# Shaping a nanobody against a MarR family regulator

The target is a DNA-binding transcriptional regulator of the MarR family from Microbacterium, or possibly one domain of it. The site the nanobody covers is mostly helical, with a few loop residues.

Target sequence: MSTPLQQEIGRTERVLDALLTERVLEGGPFGSVTEWVAANILAIASLTTTDLQGALAVRAGDLDVTLERMSNAGLVMIDGDRVTLSASGLSALQAGRIKTSHVASRITQAITSADREATVRTLSAVRDIASRFRESGIPAK

Starting nanobody sequence: QVQLQESGGGLVQAGGSLRLSCAVSGIVVSVHFMYWYRQAPGKQRELVAIIADNGFTLYADSAKGRFTISRDNTKNTVYLQMDNLKPEDTAVYYCNADDGFGQYWGQGTQVTVSS

All structures and binding outcomes here come from computation, not from measurement. Residues are numbered sequentially along each chain, not by an antibody scheme.

In the starting model, the binder's Phe101, in the third binding loop (CDR3), rests against target Leu16, Thr100 and Val103. Binder Tyr35, Leu47 and Ile50 gather around target Ile44, while binder Phe33, Phe56 and Leu58 cover the nearby surface. Polar contacts reach target Arg97, Arg116 and Arg127. This design is the first running best, and each variant is made from, and compared with, the running best of the moment.

## 1. Phe101 to Arg, Gly102 to Leu, Gln103 to Asp

These three CDR3 substitutions are predicted to diminish binding greatly. They replace the ring lying on target Leu16, Thr100 and Val103 with a charged group, enlarge a flexible glycine, and remove the amide that hydrogen-bonds to target Arg97. The variant cannot be placed reliably on the target, so its new contacts are unknown.

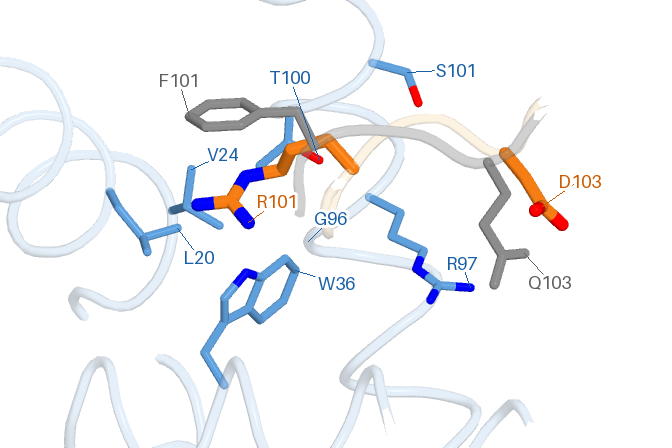
Phe101 to Arg and Gln103 to Asp laid onto the earlier pose, with old side chains gray, new ones orange, and target residues including Trp36, Arg97 and Thr100 blue. Dashes in these pictures mark polar contacts in a single prediction; a bond that most other predictions lack is treated as absent in the text.

## 2. Phe33 to Gln, Phe101 to Leu

Predicted affinity is far lower with this pair. In CDR1, Phe33 covers target Ile41 and Ala55, so the variant gives up rings at two separate hydrophobic patches, and no dependable pose emerges. Lost nonpolar surface is a plausible cause, though neither substitution is tested alone.

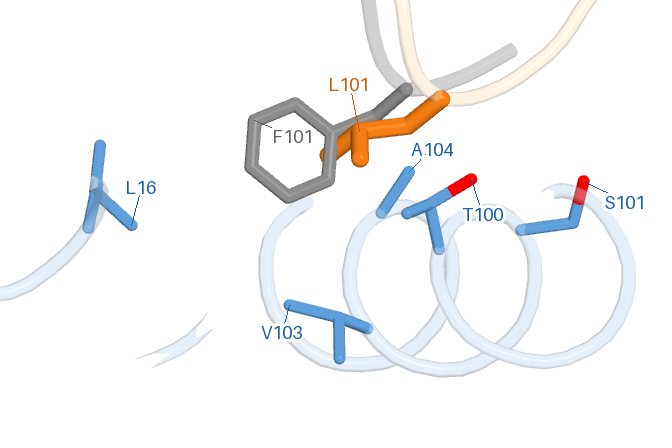
Phe101 to Leu laid onto the earlier pose, near target Leu16, Thr100 and Val103.

## 3. His32 to Phe

Computed binding is essentially unchanged. The CDR1 histidine has no persistent partner, whereas phenylalanine leans on target Arg59. An added contact evidently need not add predicted affinity, and the substitution is not kept.

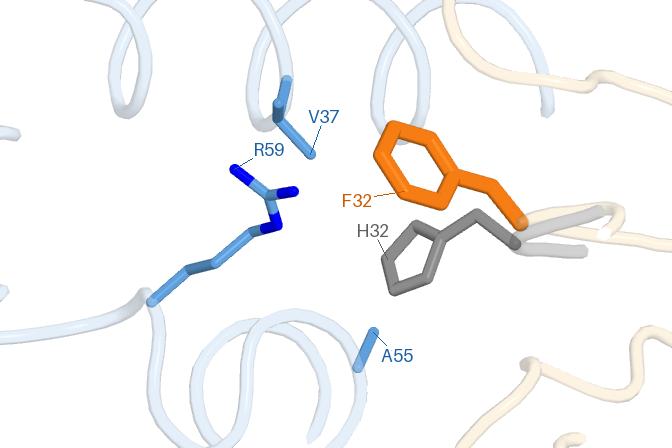
His32 to Phe, with target Val37, Ala55 and Arg59.

## 4. Tyr104 to Ile

Computed binding goes down sharply with this single CDR3 substitution. Tyr104 only grazes target Ala104, yet the variant has no reliable pose. The contacts do not explain the loss; perhaps the tyrosine supports the loop's shape.

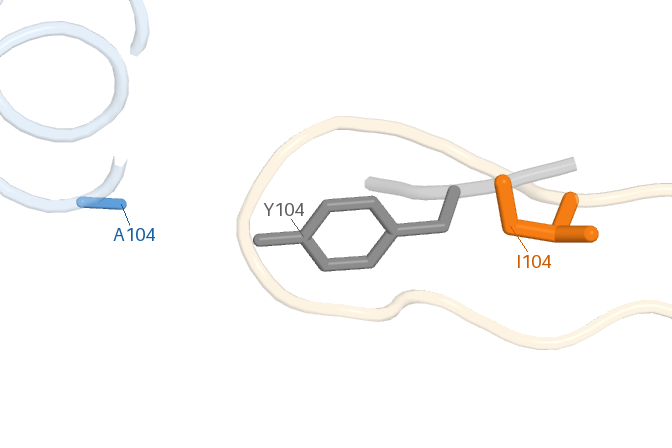
Tyr104 to Ile, beside target Ala104.

## 5. Val28 to Ile, Phe56 to Tyr

Together these substitutions give a much lower predicted affinity. Val28 in CDR1 touches target Arg116, and Phe56 in CDR2 lies across target Asp51, Gly54 and Ala55. An added hydroxyl may suit that close fit poorly, but the new arrangement is too uncertain to confirm this.

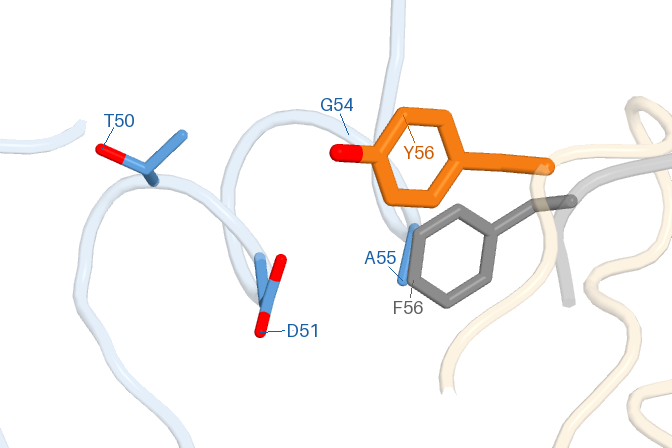
Phe56 to Tyr, with target Thr50, Asp51, Gly54 and Ala55.

## 6. Ile50 to Phe, Phe56 to Tyr

This CDR2 pair is predicted to diminish binding. Ile50 sits against target Ile44, where a rigid ring could crowd its neighbors, although no trustworthy pose is available to check. Tyr56 now appears in two losing variants, both times with a second substitution.

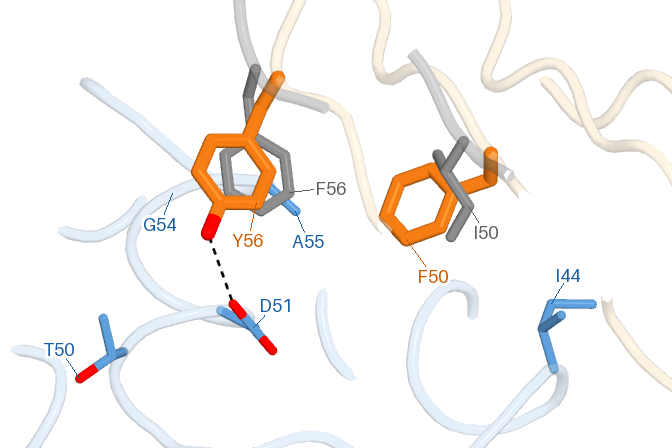
Ile50 to Phe and Phe56 to Tyr, near target Ile44, Asp51, Gly54 and Ala55.

## 7. Val28 to Ala, Phe33 to Thr, Asp98 to Ser

Computed binding goes down steeply. All three side chains shrink, which probably reduces packing on target Arg116, Ile41 and Ala55, and serine cannot replace the salt bridge from CDR3's Asp98 to target Arg97. The variant's position on the target is unresolved.

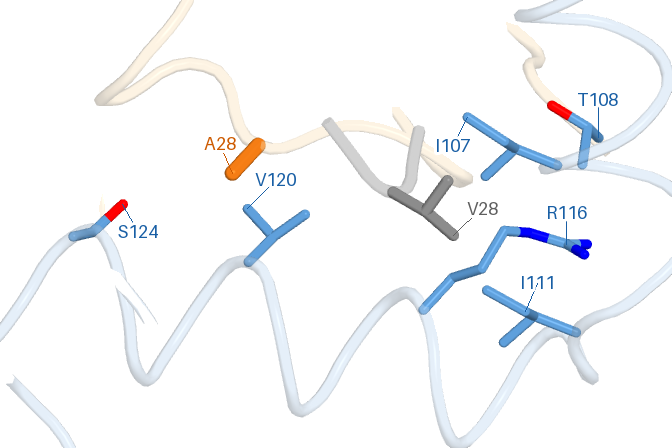
Val28 to Ala laid onto the earlier pose, near target Ile111, Arg116 and Val120.

## 8. Val28 to Met, Ser30 to Asp, Phe56 to Ile

Predicted affinity is far lower. Ser30 in CDR1 hydrogen-bonds to target Arg127, so aspartate could in principle form a salt bridge, but no credible complex shows one. The other substitutions alter the side chain beside target Arg116 and remove the ring over target Gly54, leaving the cause open.

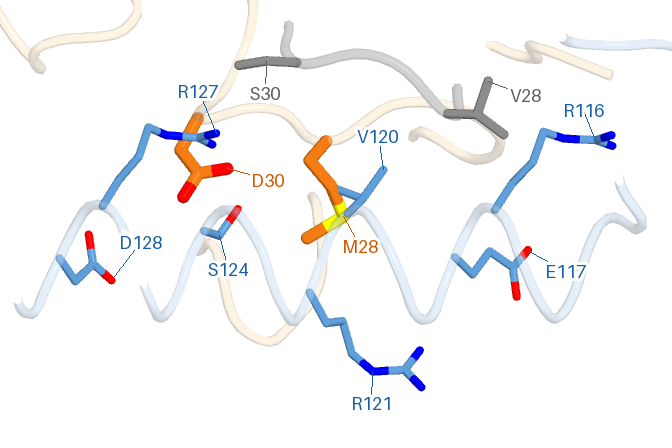
Val28 to Met and Ser30 to Asp laid onto the earlier pose, near target Arg116, Val120 and Arg127.

## 9. Tyr35 to Arg

On its own, this CDR1 substitution is predicted to diminish binding severely. Tyr35 presses against target Ile44, whereas the arginine variant finds no settled position. A likely reason is that a charge beside an isoleucine gives up water without gaining a partner.

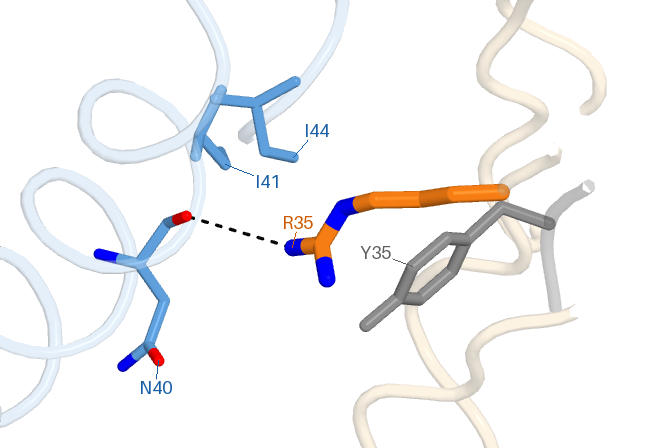
Tyr35 to Arg, with target Asn40, Ile41 and Ile44.

## 10. Gly26 to Asn, Asn54 to Phe, Asp98 to His

With one substitution in each loop, computed binding goes down by a wide margin. Beforehand, the Gly26 backbone hydrogen-bonds to target Arg116, Asn54 brushes target Gly54 and Ala57, and Asp98 pairs with target Arg97. The new contacts cannot be modelled with confidence, and any of the three substitutions could be responsible.

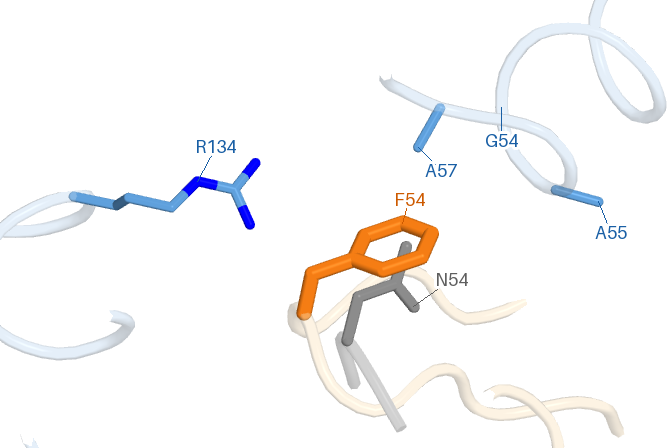
Asn54 to Phe, with target Gly54, Ala55, Ala57 and Arg134.

## 11. Gly100 to Leu, Phe101 to Asn

This CDR3 pair leaves predicted affinity much lower. Binder Gly100 skims target Trp36, where leucine may lack room, and a small polar asparagine seems a poor substitute for the ring against target Leu16 and Val103. No reliable pose distinguishes these explanations.

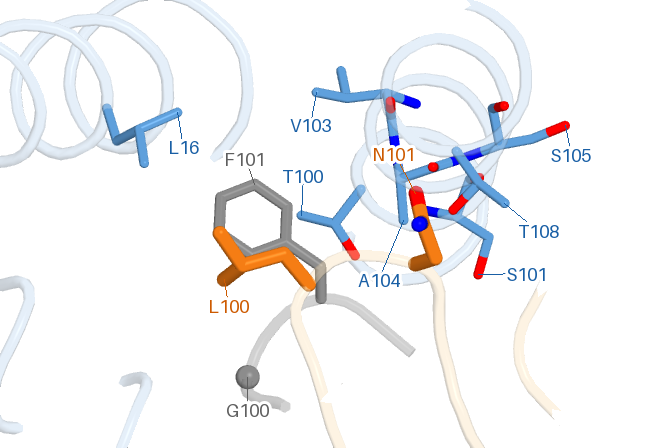
Gly100 to Leu and Phe101 to Asn laid onto the earlier pose, near target Leu16, Thr100 and Val103.

## 12. Val28 to Trp, Asn54 to Met, Leu58 to Tyr

These substitutions are predicted to diminish binding greatly. They add bulk beside target Arg116, beside target Gly54, and where CDR2's Leu58 meets target Leu47 and Asp51. Crowding is possible, but the variant's placement is uncertain. The starting design remains the running best.

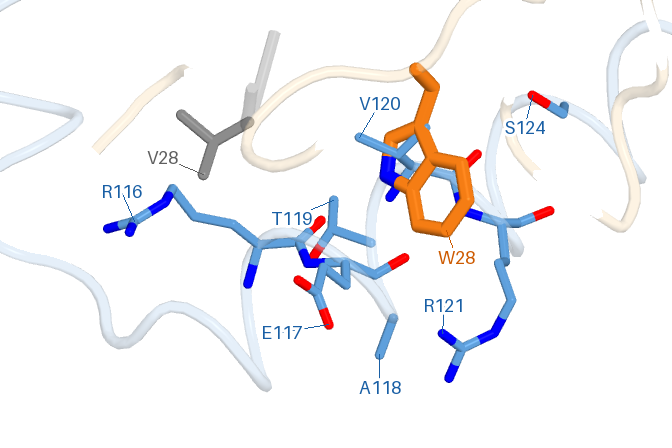
Val28 to Trp laid onto the earlier pose, near target Arg116, Thr119 and Val120.

## 13. Phe101 to Trp

This substitution is predicted to boost binding. Tryptophan keeps the packing on target Leu16, Thr100 and Val103 and the backbone hydrogen bond to Thr100, and also reaches target Leu19 and Leu20. A hydrogen bond to the backbone of target Ser101 disappears. The larger indole ring probably fills this hydrophobic pocket between helices more completely, outweighing the lost bond. Because nothing else is substituted, the gain belongs to Trp101, and the variant becomes the running best.

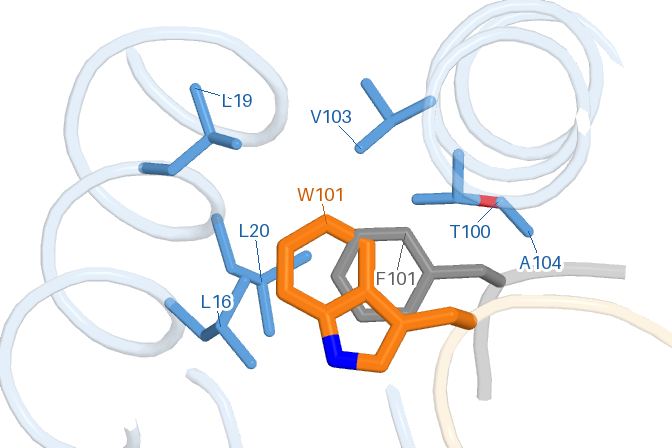
Phe101 to Trp, among target Leu16, Leu19, Leu20, Thr100 and Val103.

## 14. Val28 to Ile, Asp98 to Phe, Gln103 to Val

Predicted affinity is higher with these three added to Trp101. In the running best, Asp98 no longer forms its salt bridge and merely grazes target Asn40; phenylalanine settles against target Val37 and Asn40. Val103 still touches target Arg97, without glutamine's hydrogen bond, and Ile28 keeps the contact with target Arg116. Elsewhere, the binder's Gly100 backbone gains a hydrogen bond to target Trp36, and Trp101 reaches target Val24.

Trading an underused charge for a packed ring may explain the gain, but the effects are not separated. All three substitutions are carried forward.

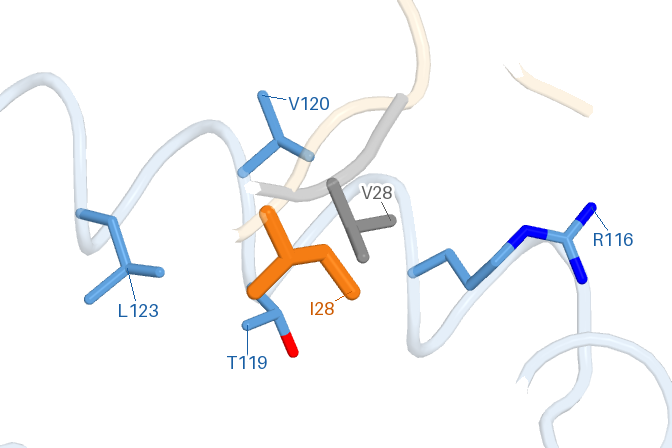
Val28 to Ile, with target Arg116, Thr119, Val120 and Leu123.

## 15. Asp53 to Asn, Leu58 to Ile

Computed binding goes up with this CDR2 pair. Leu58 now touches only target Leu47, whereas isoleucine meets both Leu47 and Asp51, and binder Ala52 gains contact with target Ala55. Position 53 has no lasting contact before or after. Isoleucine's different branching may seat the loop better, though removing a charge could also help. Both substitutions enter the running best.

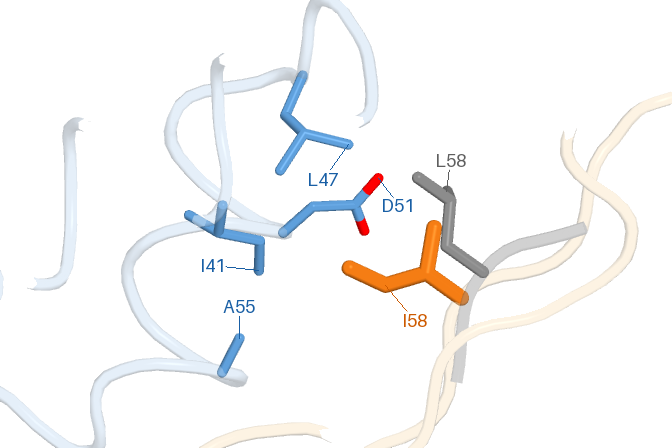
Leu58 to Ile, with target Ile41, Leu47, Asp51 and Ala55.

## 16. Asn54 to Asp, Phe98 to Tyr

Predicted affinity is lower, and the pair is dropped. In the running best, Asn54 hydrogen-bonds to the backbone of target Gly54; aspartate, lacking the amide donor, only brushes target Ala57. Phe98 spans target Trp36, Val37 and Asn40, but tyrosine retains only Asn40. Although binder Ile28 regains contact with target Arg116, binder Leu47, Ala52 and Gly100 lose their links to target Ile44, Ala55 and Trp36, suggesting a wider loosening.

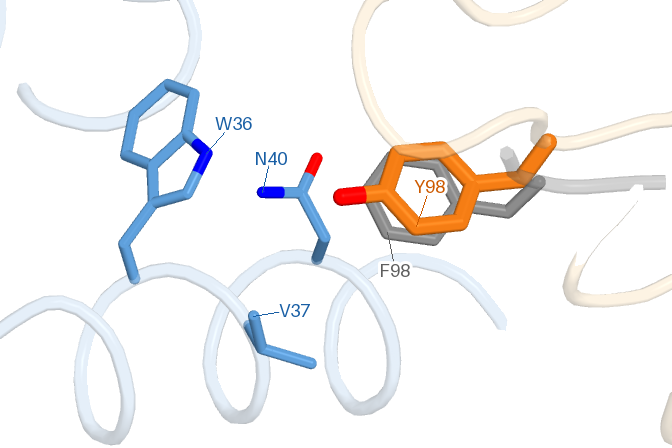
Phe98 to Tyr, with target Trp36, Val37 and Asn40.

## 17. Asn54 to Trp

Computed binding goes down. Tryptophan preserves the hydrogen bond to target Gly54 and adds packing on Gly54 and Ala57. However, binder Phe98 loses target Val37, and binder Phe33 replaces Ala52 against target Ala55. The bulky ring may shift the whole binder, costing more than it gains locally, and Asn54 stays.

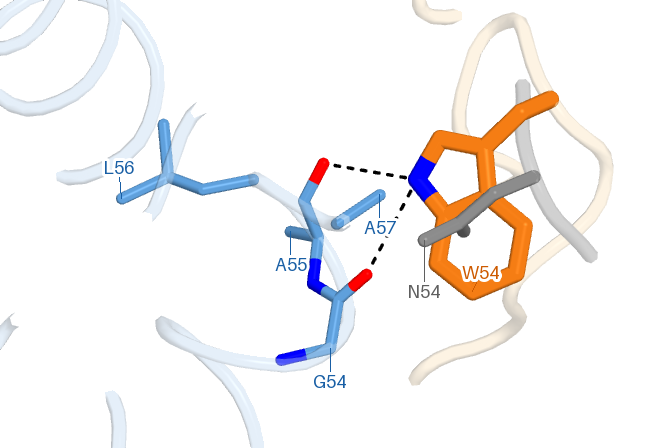
Asn54 to Trp, with target Gly54, Ala55, Leu56 and Ala57.

## 18. Ile27 to Asp, Phe56 to Ser, Phe98 to Leu

This combination is predicted to diminish binding greatly. In CDR1, Asp27 forms a salt bridge with target Arg116 where isoleucine had no stable contact. But Ser56 gives up target Asp51 and Ala55 and scarcely reaches Gly54, while Leu98 loses target Trp36 and Val37, keeping Asn40. One new ion pair apparently cannot repay the loss of two rings, and the running best stands.

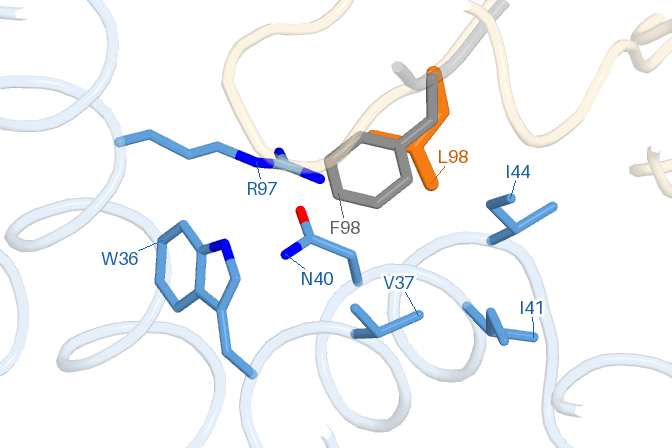
Phe98 to Leu, with target Trp36, Val37, Asn40 and Ile41.

## What this target wants from a binder

The overall best is variant 15, whose predicted affinity is far higher than the starting design's and whose interface is modelled with confidence. It carries Val28 to Ile, Asp53 to Asn, Leu58 to Ile, Asp98 to Phe, Phe101 to Trp and Gln103 to Val.

Final nanobody sequence: QVQLQESGGGLVQAGGSLRLSCAVSGIIVSVHFMYWYRQAPGKQRELVAIIANNGFTIYADSAKGRFTISRDNTKNTVYLQMDNLKPEDTAVYYCNAFDGWGVYWGQGTQVTVSS

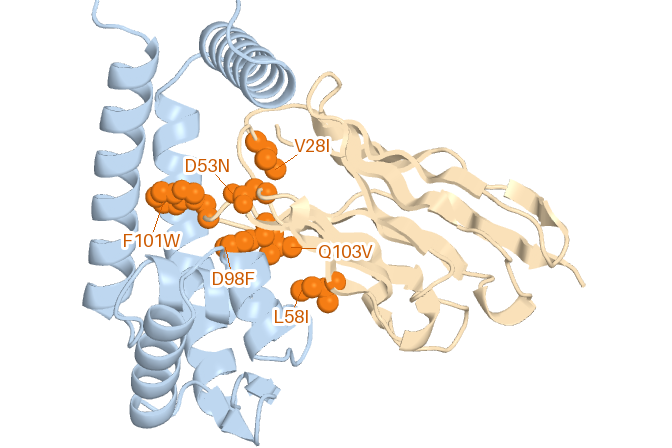
The whole final complex, with the target pale blue, the binder pale orange, and side chains that differ from the start as orange spheres.

The predictions favor hydrophobic packing in three areas. In CDR3, they favor tryptophan at 101 against target Leu16, Leu19, Leu20, Thr100 and Val103, the only gain traced to a single substitution. Beside it, Phe98 covers target Trp36, Val37 and Asn40, and the Gly100 backbone hydrogen-bonds to Trp36. Around target Ile41 and Ile44, they favor uncharged aromatic and aliphatic side chains, supplied by binder Phe33, Tyr35, Leu47 and Ile50, with framework Tyr37 bonding to the Ile44 backbone. In CDR2, they favor Phe56 over target Asp51, Gly54 and Ala55, Ile58 against target Leu47, and a small neutral amide at 54 to bond to the target backbone.

The predictions disfavor arginine at binder position 35, tryptophan at 54 and isoleucine at 104. Every variant that removes a ring at 33, 56, 98 or 101 also has lower predicted affinity, though always alongside other substitutions. Overall, they favor preserving this aromatic core over adding contacts at its rim.